# Nanobody substitutions against a riboflavin kinase/FMN adenylyltransferase

The target was the bifunctional riboflavin kinase/FMN adenylyltransferase from Alistipes.

Target sequence: MLIHRNFDSLPPIRRPAATIGSYDGVHAGHRAILGRIADIARERGGESVVVTFDPHPRSVVGSAPVMLLNTLPEKLALLAGTGIDHAVVVDFTPEFSRLSMEEFVERDLVGRLHVDTLLVGYNHHLGRDKRGDFDSLSELGRRSGFDVRMMPRQDVDAHKVSSTVIRGLVAGGNLRDAARCLGAPYFLSGRLAADGTVLGVESGKLLPPAGEYAVRVGRDFSDEGADARLTIGPGRALRLHGGEECLVPGNAVVTFL

Starting nanobody, numbered sequentially along the chain: EVQLVESGGGVVQPGGSLRLSCAASGFTFGSFYMSWVRQAPGKGPEWVSWINDDGDITFYADSVKGRFTISRDNSKNTLYLQMNSLRPEDTALYYCATDSGDRPLFDSSSQGTLVTVSS

Predicted complex (target, then binder):
Amino acid sequence: MLIHRNFDSLPPIRRPAATIGSYDGVHAGHRAILGRIADIARERGGESVVVTFDPHPRSVVGSAPVMLLNTLPEKLALLAGTGIDHAVVVDFTPEFSRLSMEEFVERDLVGRLHVDTLLVGYNHHLGRDKRGDFDSLSELGRRSGFDVRMMPRQDVDAHKVSSTVIRGLVAGGNLRDAARCLGAPYFLSGRLAADGTVLGVESGKLLPPAGEYAVRVGRDFSDEGADARLTIGPGRALRLHGGEECLVPGNAVVTFL
Amino acid sequence: EVQLVESGGGVVQPGGSLRLSCAASGFTFGSFYMSWVRQAPGKGPEWVSWINDDGDITFYADSVKGRFTISRDNSKNTLYLQMNSLRPEDTALYYCATDSGDRPLFDSSSQGTLVTVSS
Repeated sequence: MLIHRNFDSLPPIRRPAATIGSYDGVHAGHRAILGRIADIARERGGESVVVTFDPHPRSVVGSAPVMLLNTLPEKLALLAGTGIDHAVVVDFTPEFSRLSMEEFVERDLVGRLHVDTLLVGYNHHLGRDKRGDFDSLSELGRRSGFDVRMMPRQDVDAHKVSSTVIRGLVAGGNLRDAARCLGAPYFLSGRLAADGTVLGVESGKLLPPAGEYAVRVGRDFSDEGADARLTIGPGRALRLHGGEECLVPGNAVVTFL
Repeated sequence: EVQLVESGGGVVQPGGSLRLSCAASGFTFGSFYMSWVRQAPGKGPEWVSWINDDGDITFYADSVKGRFTISRDNSKNTLYLQMNSLRPEDTALYYCATDSGDRPLFDSSSQGTLVTVSS
């Protein structure tokens, strides 16, 4: 998977099939969308593109900061495992937040990405007065020469979860139900010090409550790792306890069991 | 304009009940997932409950599970929160919010309705 910042320096992308979202958590519902756009790209002899945002849009336009299921590096690692060809990370500034969806599509997806197909969710709205984003985007696609497709309701219904629910489950310590909704165990990434301290976990990363947790510790996302225990203390203090194999200093991916 | 208007808050004794309502206008209510969120004095927002568009899937924070029930009536564009066995720690400003999923540009929330649980 190739990673791009904004649309300014994109290489030529063959018949881009794109989908847009925050994708925080890369949960089962997200993977259904990402699988569908990969299929559309293959059908049309093109490449799949996920357009995502940093920081999370609700952190910019919301009334309160949003704690993240994934940091940007964690999200990109999960997206890379989905078979998507390109990730475009858009800087979500206050200025960017004032664009309409049509303005964004015309400027960036048409003007810079040269999108061939755009996949949207079935509940997509730009504003209160419109019939829906799909109708508006379909008209724009007809004028601008790209196809707009909607996620089948059947595929969305099979994965009726949201990042909001998963954040609530993690914040409440219900990691079993969070993992069920994610379709994978919850995890964090950081740097392991020799004394077992985990450093470099972003302040925006959502942690479960203070306490002790059974975990696996790997050096990266492909590493099965070793069994350990994680203590989450006051002030988001993180410490691993286990055998020497799990306490090797360096990059660490800590997966909750 | 997207509008969410809560009602049903008030002062209640511990063990009491309240039913909150959230009237929605300016968007296709039946196409949105919805949440209840609360904010206690001096604290950050706390997610309380969530419901999907059809109303057949619900989730609750552990702190309210078994005591609170989220529901919706899409024919009336209204979201509900039935709150039973109220405790002093449930004292907060309660508000409903749309959950647009992964859409970056269009979440809305409301002014809220105050719930005070005290003897």

Every structure here, and every gain, loss or tie in binding, was computed rather than measured.

## Round 1: threonine in place of Asp53

The binder's Asp53 hydrogen-bonded to target Tyr122 and formed salt bridges with Arg153 and Lys160. With threonine there, the complex was predicted to be far less stable than the starting one. No reliable binding pose emerged, probably because a neutral side chain could not replace the pairing of opposite charges.

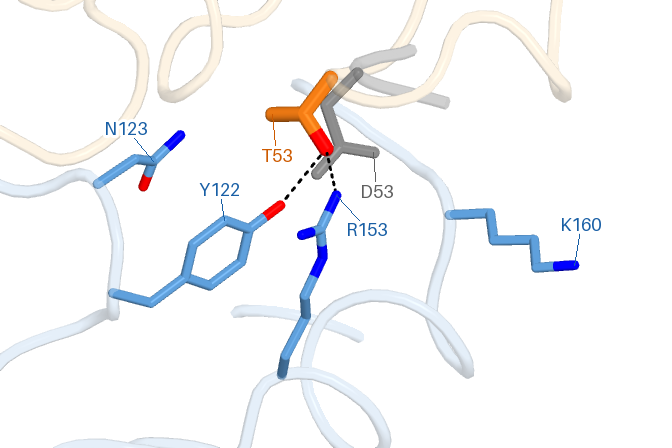
Threonine (orange) in place of Asp53 (gray), with target Tyr122, Arg153 and Lys160 in blue. Only one of the repeated predictions is pictured each time, with dashes for its possible hydrogen bonds; some don't hold up in repeat predictions, and the text doesn't count them.

## Round 2: glutamate in place of Asp107

The binder's Asp107 lay against target Arg58 in a salt bridge. There was reason to expect that glutamate would make binding neither stronger nor weaker. The longer acid touched target Val61 instead, apparently an even trade, and aspartate stayed.

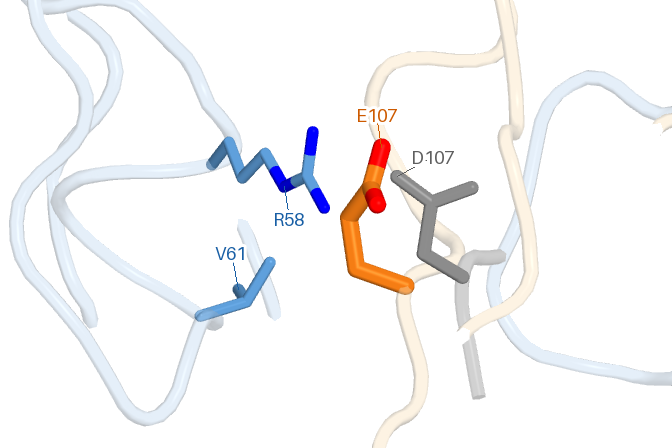
Glutamate in place of Asp107, with target Arg58 and Val61.

## Round 3: phenylalanine in place of Leu105

The binder's Leu105 rested on target Phe92. Compared with the starting design, phenylalanine was predicted to enhance affinity, and it was carried forward. The ring met target Phe96, Leu99 and Phe104, suggesting that a larger, aromatic side chain filled this hydrophobic patch better.

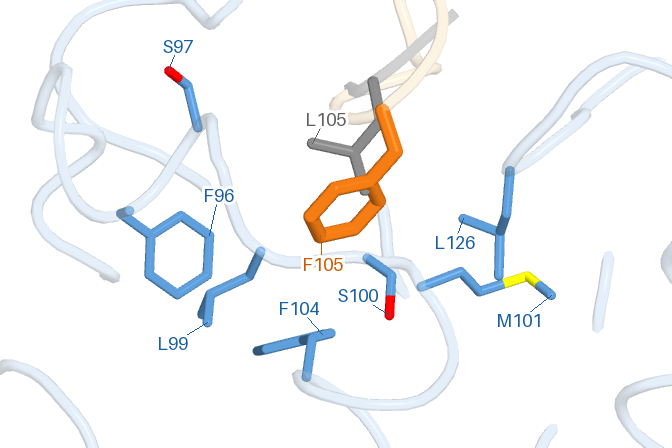
Phenylalanine in place of Leu105, with target Phe96, Leu99 and Phe104.

## Round 4: lysine in place of Gly101

Gly101, in the binder's third antigen-binding loop, only grazed target Ser22 and His56. Lysine made predicted binding far weaker than in the best design so far. The complex could not be modelled with confidence, perhaps because a long, charged side chain crowded the site or the loop needed glycine's flexibility.

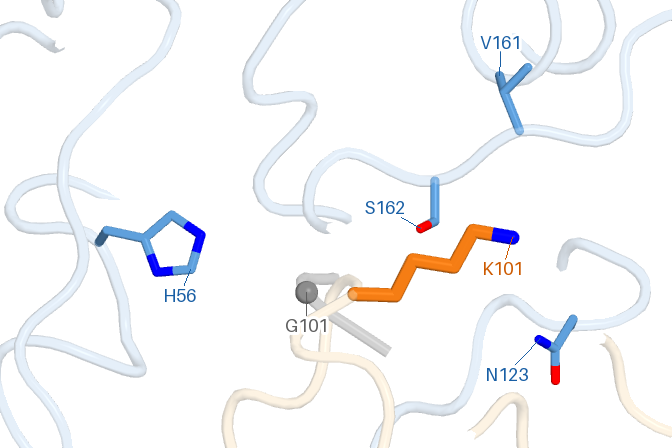
Lysine in place of Gly101, with target His56, Asn123 and Val161.

## Round 5: serine in place of Phe32

This round examined serine at the binder's Phe32, which leaned on target His125 and Arg128. Computed binding was greatly diminished, leaving no dependable pose. A small polar group probably could not supply the broad surface of an aromatic ring.

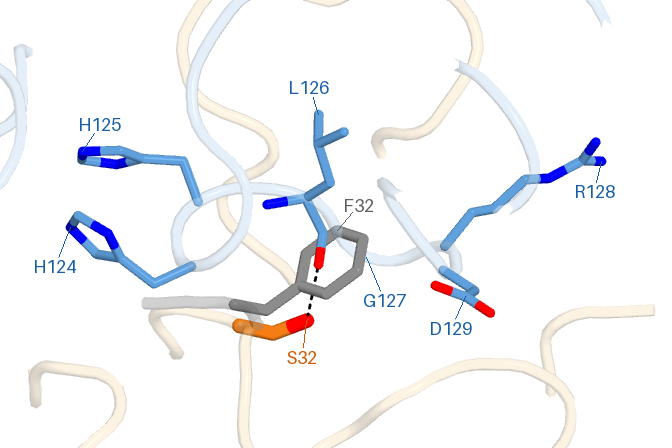
Serine in place of Phe32, with target His125 and Arg128.

## Round 6: threonine in place of Asp102

The binder's Asp102 touched target Gly21 and hydrogen-bonded to Ser22, His30, His124 and the backbone of Ser22 and Tyr23. Once it became threonine, the complex was expected to be much less stable. No convincing pose was found. A carboxylate can accept several hydrogen bonds at once, a job that likely exceeded threonine's single hydroxyl.

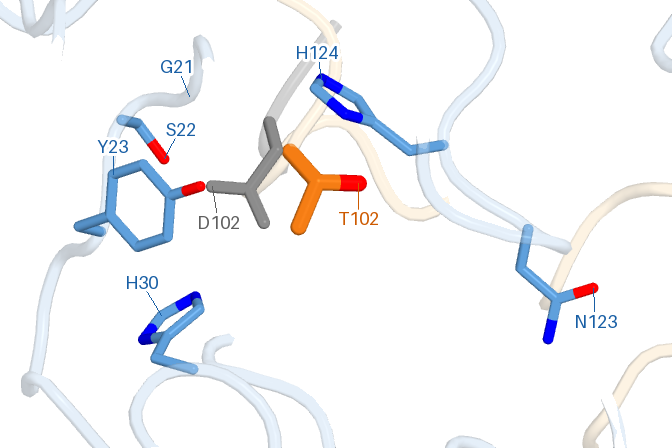
Threonine in place of Asp102, with target Ser22, Tyr23, His30 and His124.

## Round 7: valine in place of Tyr33

The binder's Tyr33 sat against target Asn123. Modelling gave reason to expect far weaker binding with valine. Without a trustworthy pose, it was unclear whether the trouble lay in losing the ring or in adding a branch beside the backbone.

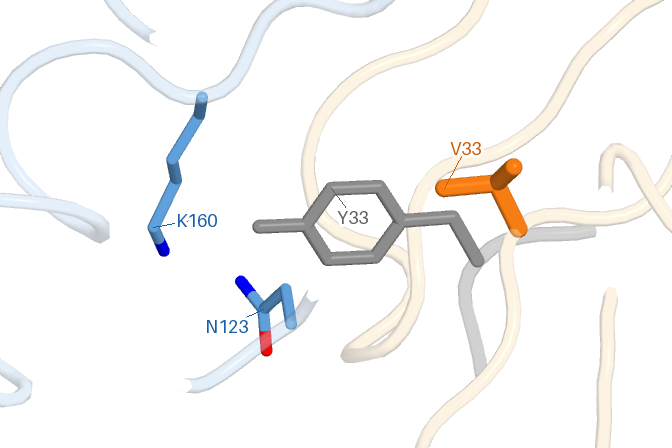
Valine in place of Tyr33, with target Asn123 and Lys160.

## Round 8: leucine in place of Asp53

The binder's Asp53 still held target Tyr122 by a hydrogen bond and Arg153 by a salt bridge. Relative to the best design so far, leucine was predicted to reduce affinity sharply, and the binder could not be placed reliably. Leucine roughly shares aspartate's shape, which pointed to the missing charge and polarity as the cause.

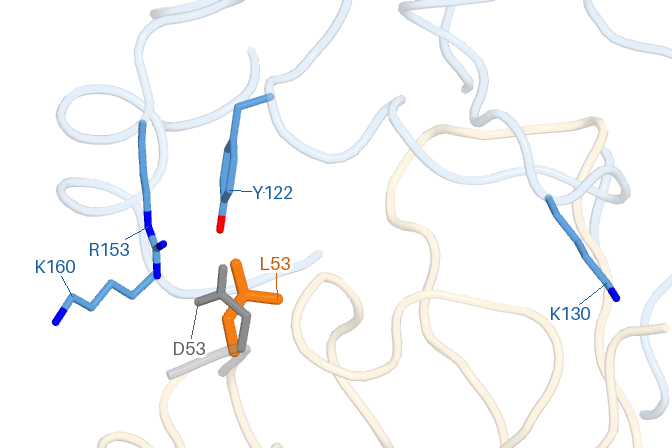
Leucine in place of Asp53, with target Tyr122, Arg153 and Lys160.

## Round 9: leucine in place of Arg103

The binder's Arg103 lay against target His125. Leucine made little difference to predicted binding and was not kept. The binder shifted, bringing leucine against target Ile20, Phe53, His124 and Leu126, while its Asp102 lost hydrogen bonds to target Ser22. New hydrophobic packing may have balanced the polar losses.

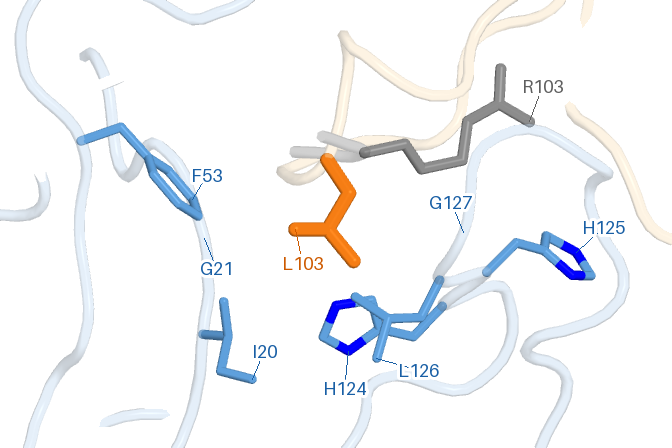
Leucine in place of Arg103, with target Ile20, Phe53, His124 and Leu126.

## Round 10: glutamine in place of Asp54

Here glutamine replaced the binder's Asp54, a second salt-bridge partner of target Arg153. Computed binding was essentially unaffected, and aspartate stayed. Glutamine still rested against the arginine, and neighbouring binder Asp53 may have supplied all the negative charge needed.

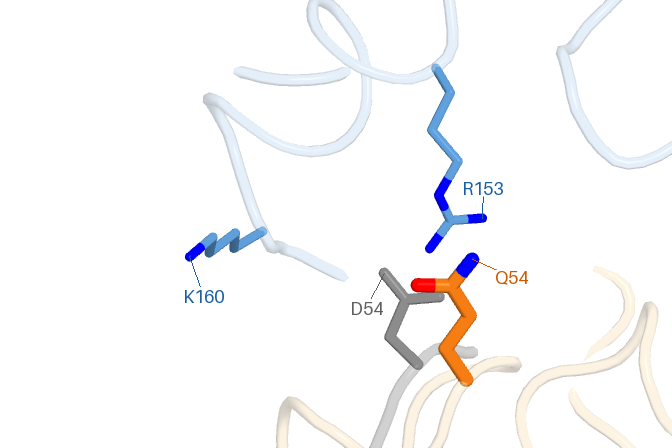
Glutamine in place of Asp54, with target Arg153 and Lys160.

## Round 11: leucine in place of Ser31

The binder's Ser31 touched target Lys130. With leucine there, the complex was predicted to be less stable. That contact survived, but binder Asp102 lost a hydrogen bond to the backbone of target Ser22, and binder Pro104 left target Leu126. The added bulk may have nudged the binder out of its fit.

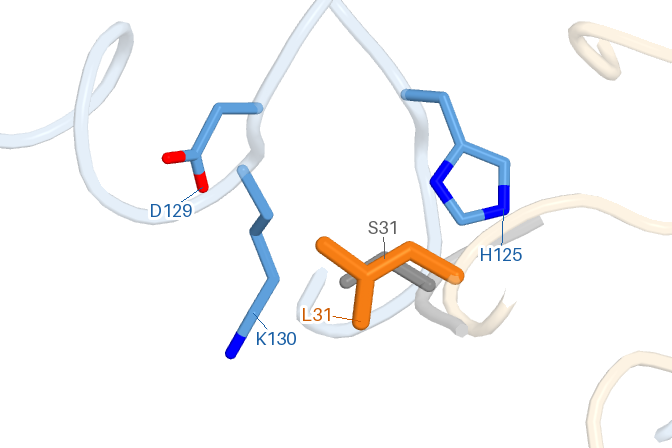
Leucine in place of Ser31, with target His125, Asp129 and Lys130.

## Round 12: glutamate in place of Asp107

In the best design so far, which carried Phe105, Asp107 only brushed target Val61. Glutamate was expected to make binding stronger, and it was carried forward. It reached target Arg58, while binder Phe105 added contacts with target Phe92 and Ser97. Unlike in round 2, aspartate had no salt bridge to give up, which may explain why extra reach now helped.

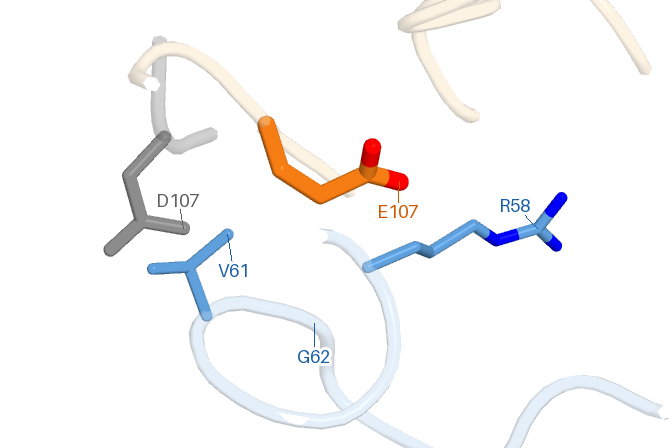
Glutamate in place of Asp107, with target Arg58, Val61 and Gly62.

## Round 13: isoleucine in place of Arg103

The binder's Arg103 now touched target Asn123 and His125 and hydrogen-bonded to the Asn123 backbone. Compared with the best design so far, isoleucine was predicted to reduce affinity greatly. The pose moved, and isoleucine met only target His124. Since leucine had been tolerated, albeit before Glu107 arrived, shape seemed a likelier cause than lost charge: isoleucine branches closer to the backbone and found less compensating packing.

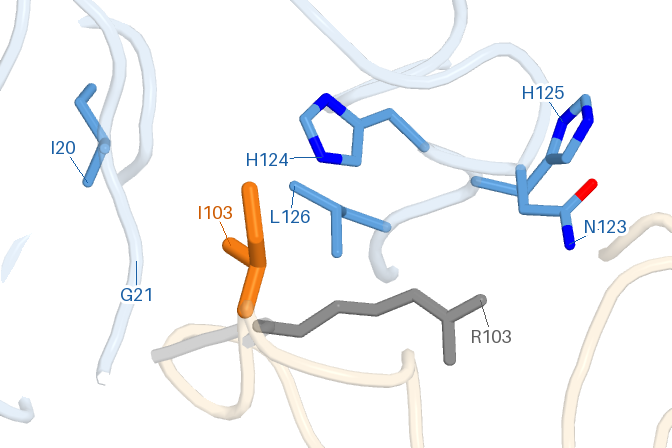
Isoleucine in place of Arg103, with target Asn123, His124 and His125.

## Round 14: tyrosine in place of Ser35

The binder's Ser35 scarcely reached target Thr164. Tyrosine made modelled binding stronger and joined the best design so far. It settled against Thr164, on a target helix, plausibly filling a gap. That apparently outweighed some packing lost by binder Phe32 and Phe105.

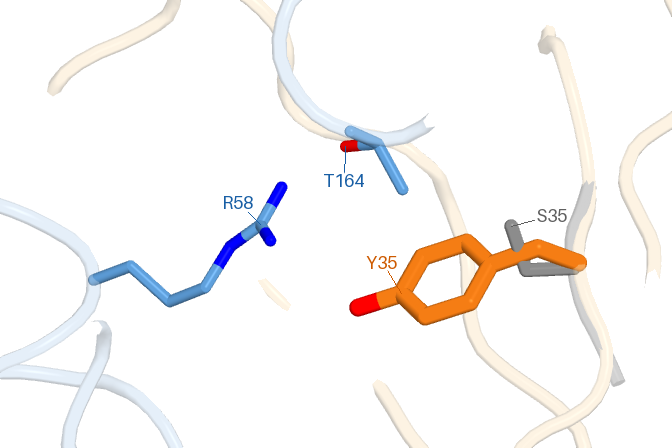
Tyrosine in place of Ser35, with target Arg58 and Thr164.

## Round 15: leucine in place of Gly101

This round examined leucine at the binder's Gly101, then in faint contact with target Ser22 and His124. Predicted binding was diminished. Leucine skimmed target residues including His27, Ile33 and Val161 without packing firmly, and binder Asp102 lost its hydrogen bond to target His30. As with lysine, a bulky side chain probably disturbed the loop.

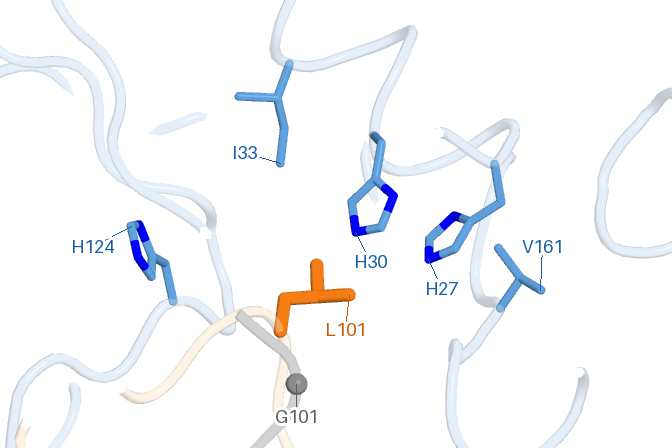
Leucine in place of Gly101, with target His27, His30, Ile33 and Val161.

## Round 16: serine in place of Asp53

The binder's Asp53 retained its salt bridge to target Arg153. With serine instead, the complex was expected to be far less stable. Serine made no lasting target contact. Taken with threonine and leucine, this suggested that the position needed a negative charge and that polarity alone was insufficient.

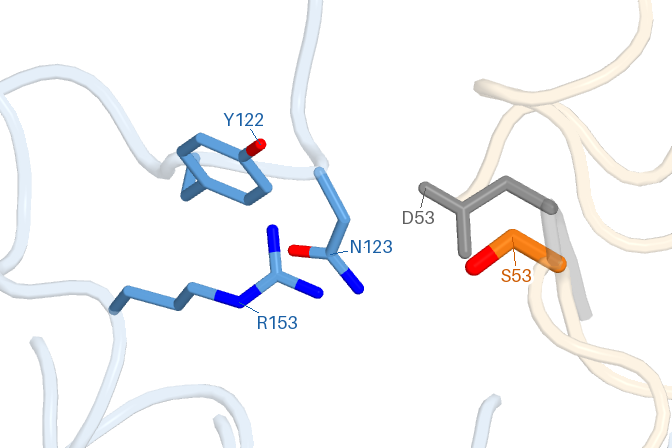
Serine in place of Asp53, with target Tyr122, Asn123 and Arg153.

## Round 17: alanine in place of Tyr33

The binder's Tyr33 still rested on target Asn123. Alanine was expected to leave binding about as strong as before, and it was not kept. It had no consistent target contact, so the ring appeared dispensable. Valine's branching, or the earlier design it was tried in, may have caused the loss in round 7, but the contacts did not explain the difference.

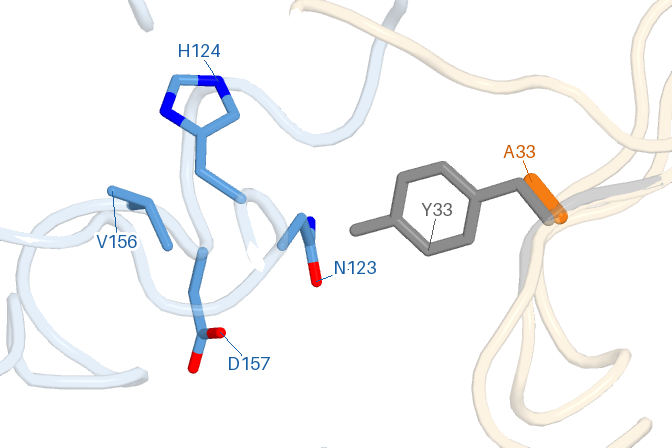
Alanine in place of Tyr33, with target Asn123, His124 and Val156.

## The best design overall

The best design came from round 14 and carried tyrosine in place of Ser35, phenylalanine in place of Leu105 and glutamate in place of Asp107. It was predicted to bind far better than the start, with a confidently modelled interface.

Final sequence: EVQLVESGGGVVQPGGSLRLSCAASGFTFGSFYMYWVRQAPGKGPEWVSWINDDGDITFYADSVKGRFTISRDNSKNTLYLQMNSLRPEDTALYYCATDSGDRPFFESSSQGTLVTVSS

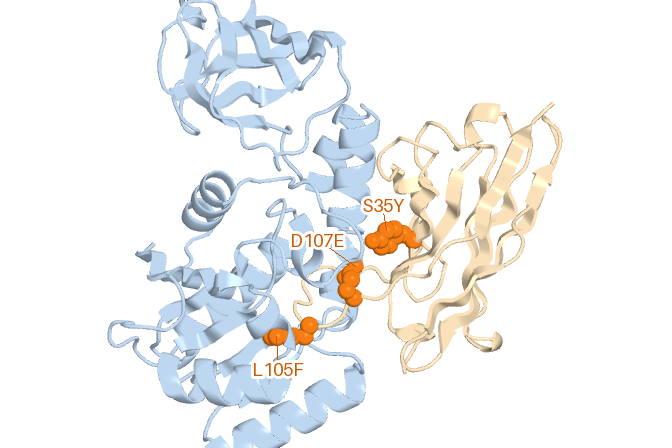
The final complex, with the target pale blue, the binder pale orange and the substituted side chains as orange spheres.

## What this target wants from a binder

The predictions favored two acidic anchors on the binder: Asp53 facing target Arg153, and Asp102 hydrogen-bonding to target Ser22, His30 and the Tyr23 backbone. They also favored aromatic side chains, with Phe105 against target Phe96, Leu99, Met101 and Phe104, Tyr35 against target Thr164, and Phe32 beside target Arg128. Glu107, which formed a salt bridge with target Arg58 in the final model, helped only once Phe105 was present.

The binder's Trp47, Trp50 and Phe59 covered target Val165, and its Pro104 met target Phe53, Pro57 and Phe92, although these positions were never varied. Alanine at 33, glutamine at 54 and leucine at 103 were tolerated without gain.

The predictions argued against removing either anchoring charge, shrinking Phe32 to serine, adding bulk at Gly101 or Ser31, and placing valine at 33 or isoleucine at 103, both of which branch next to the backbone.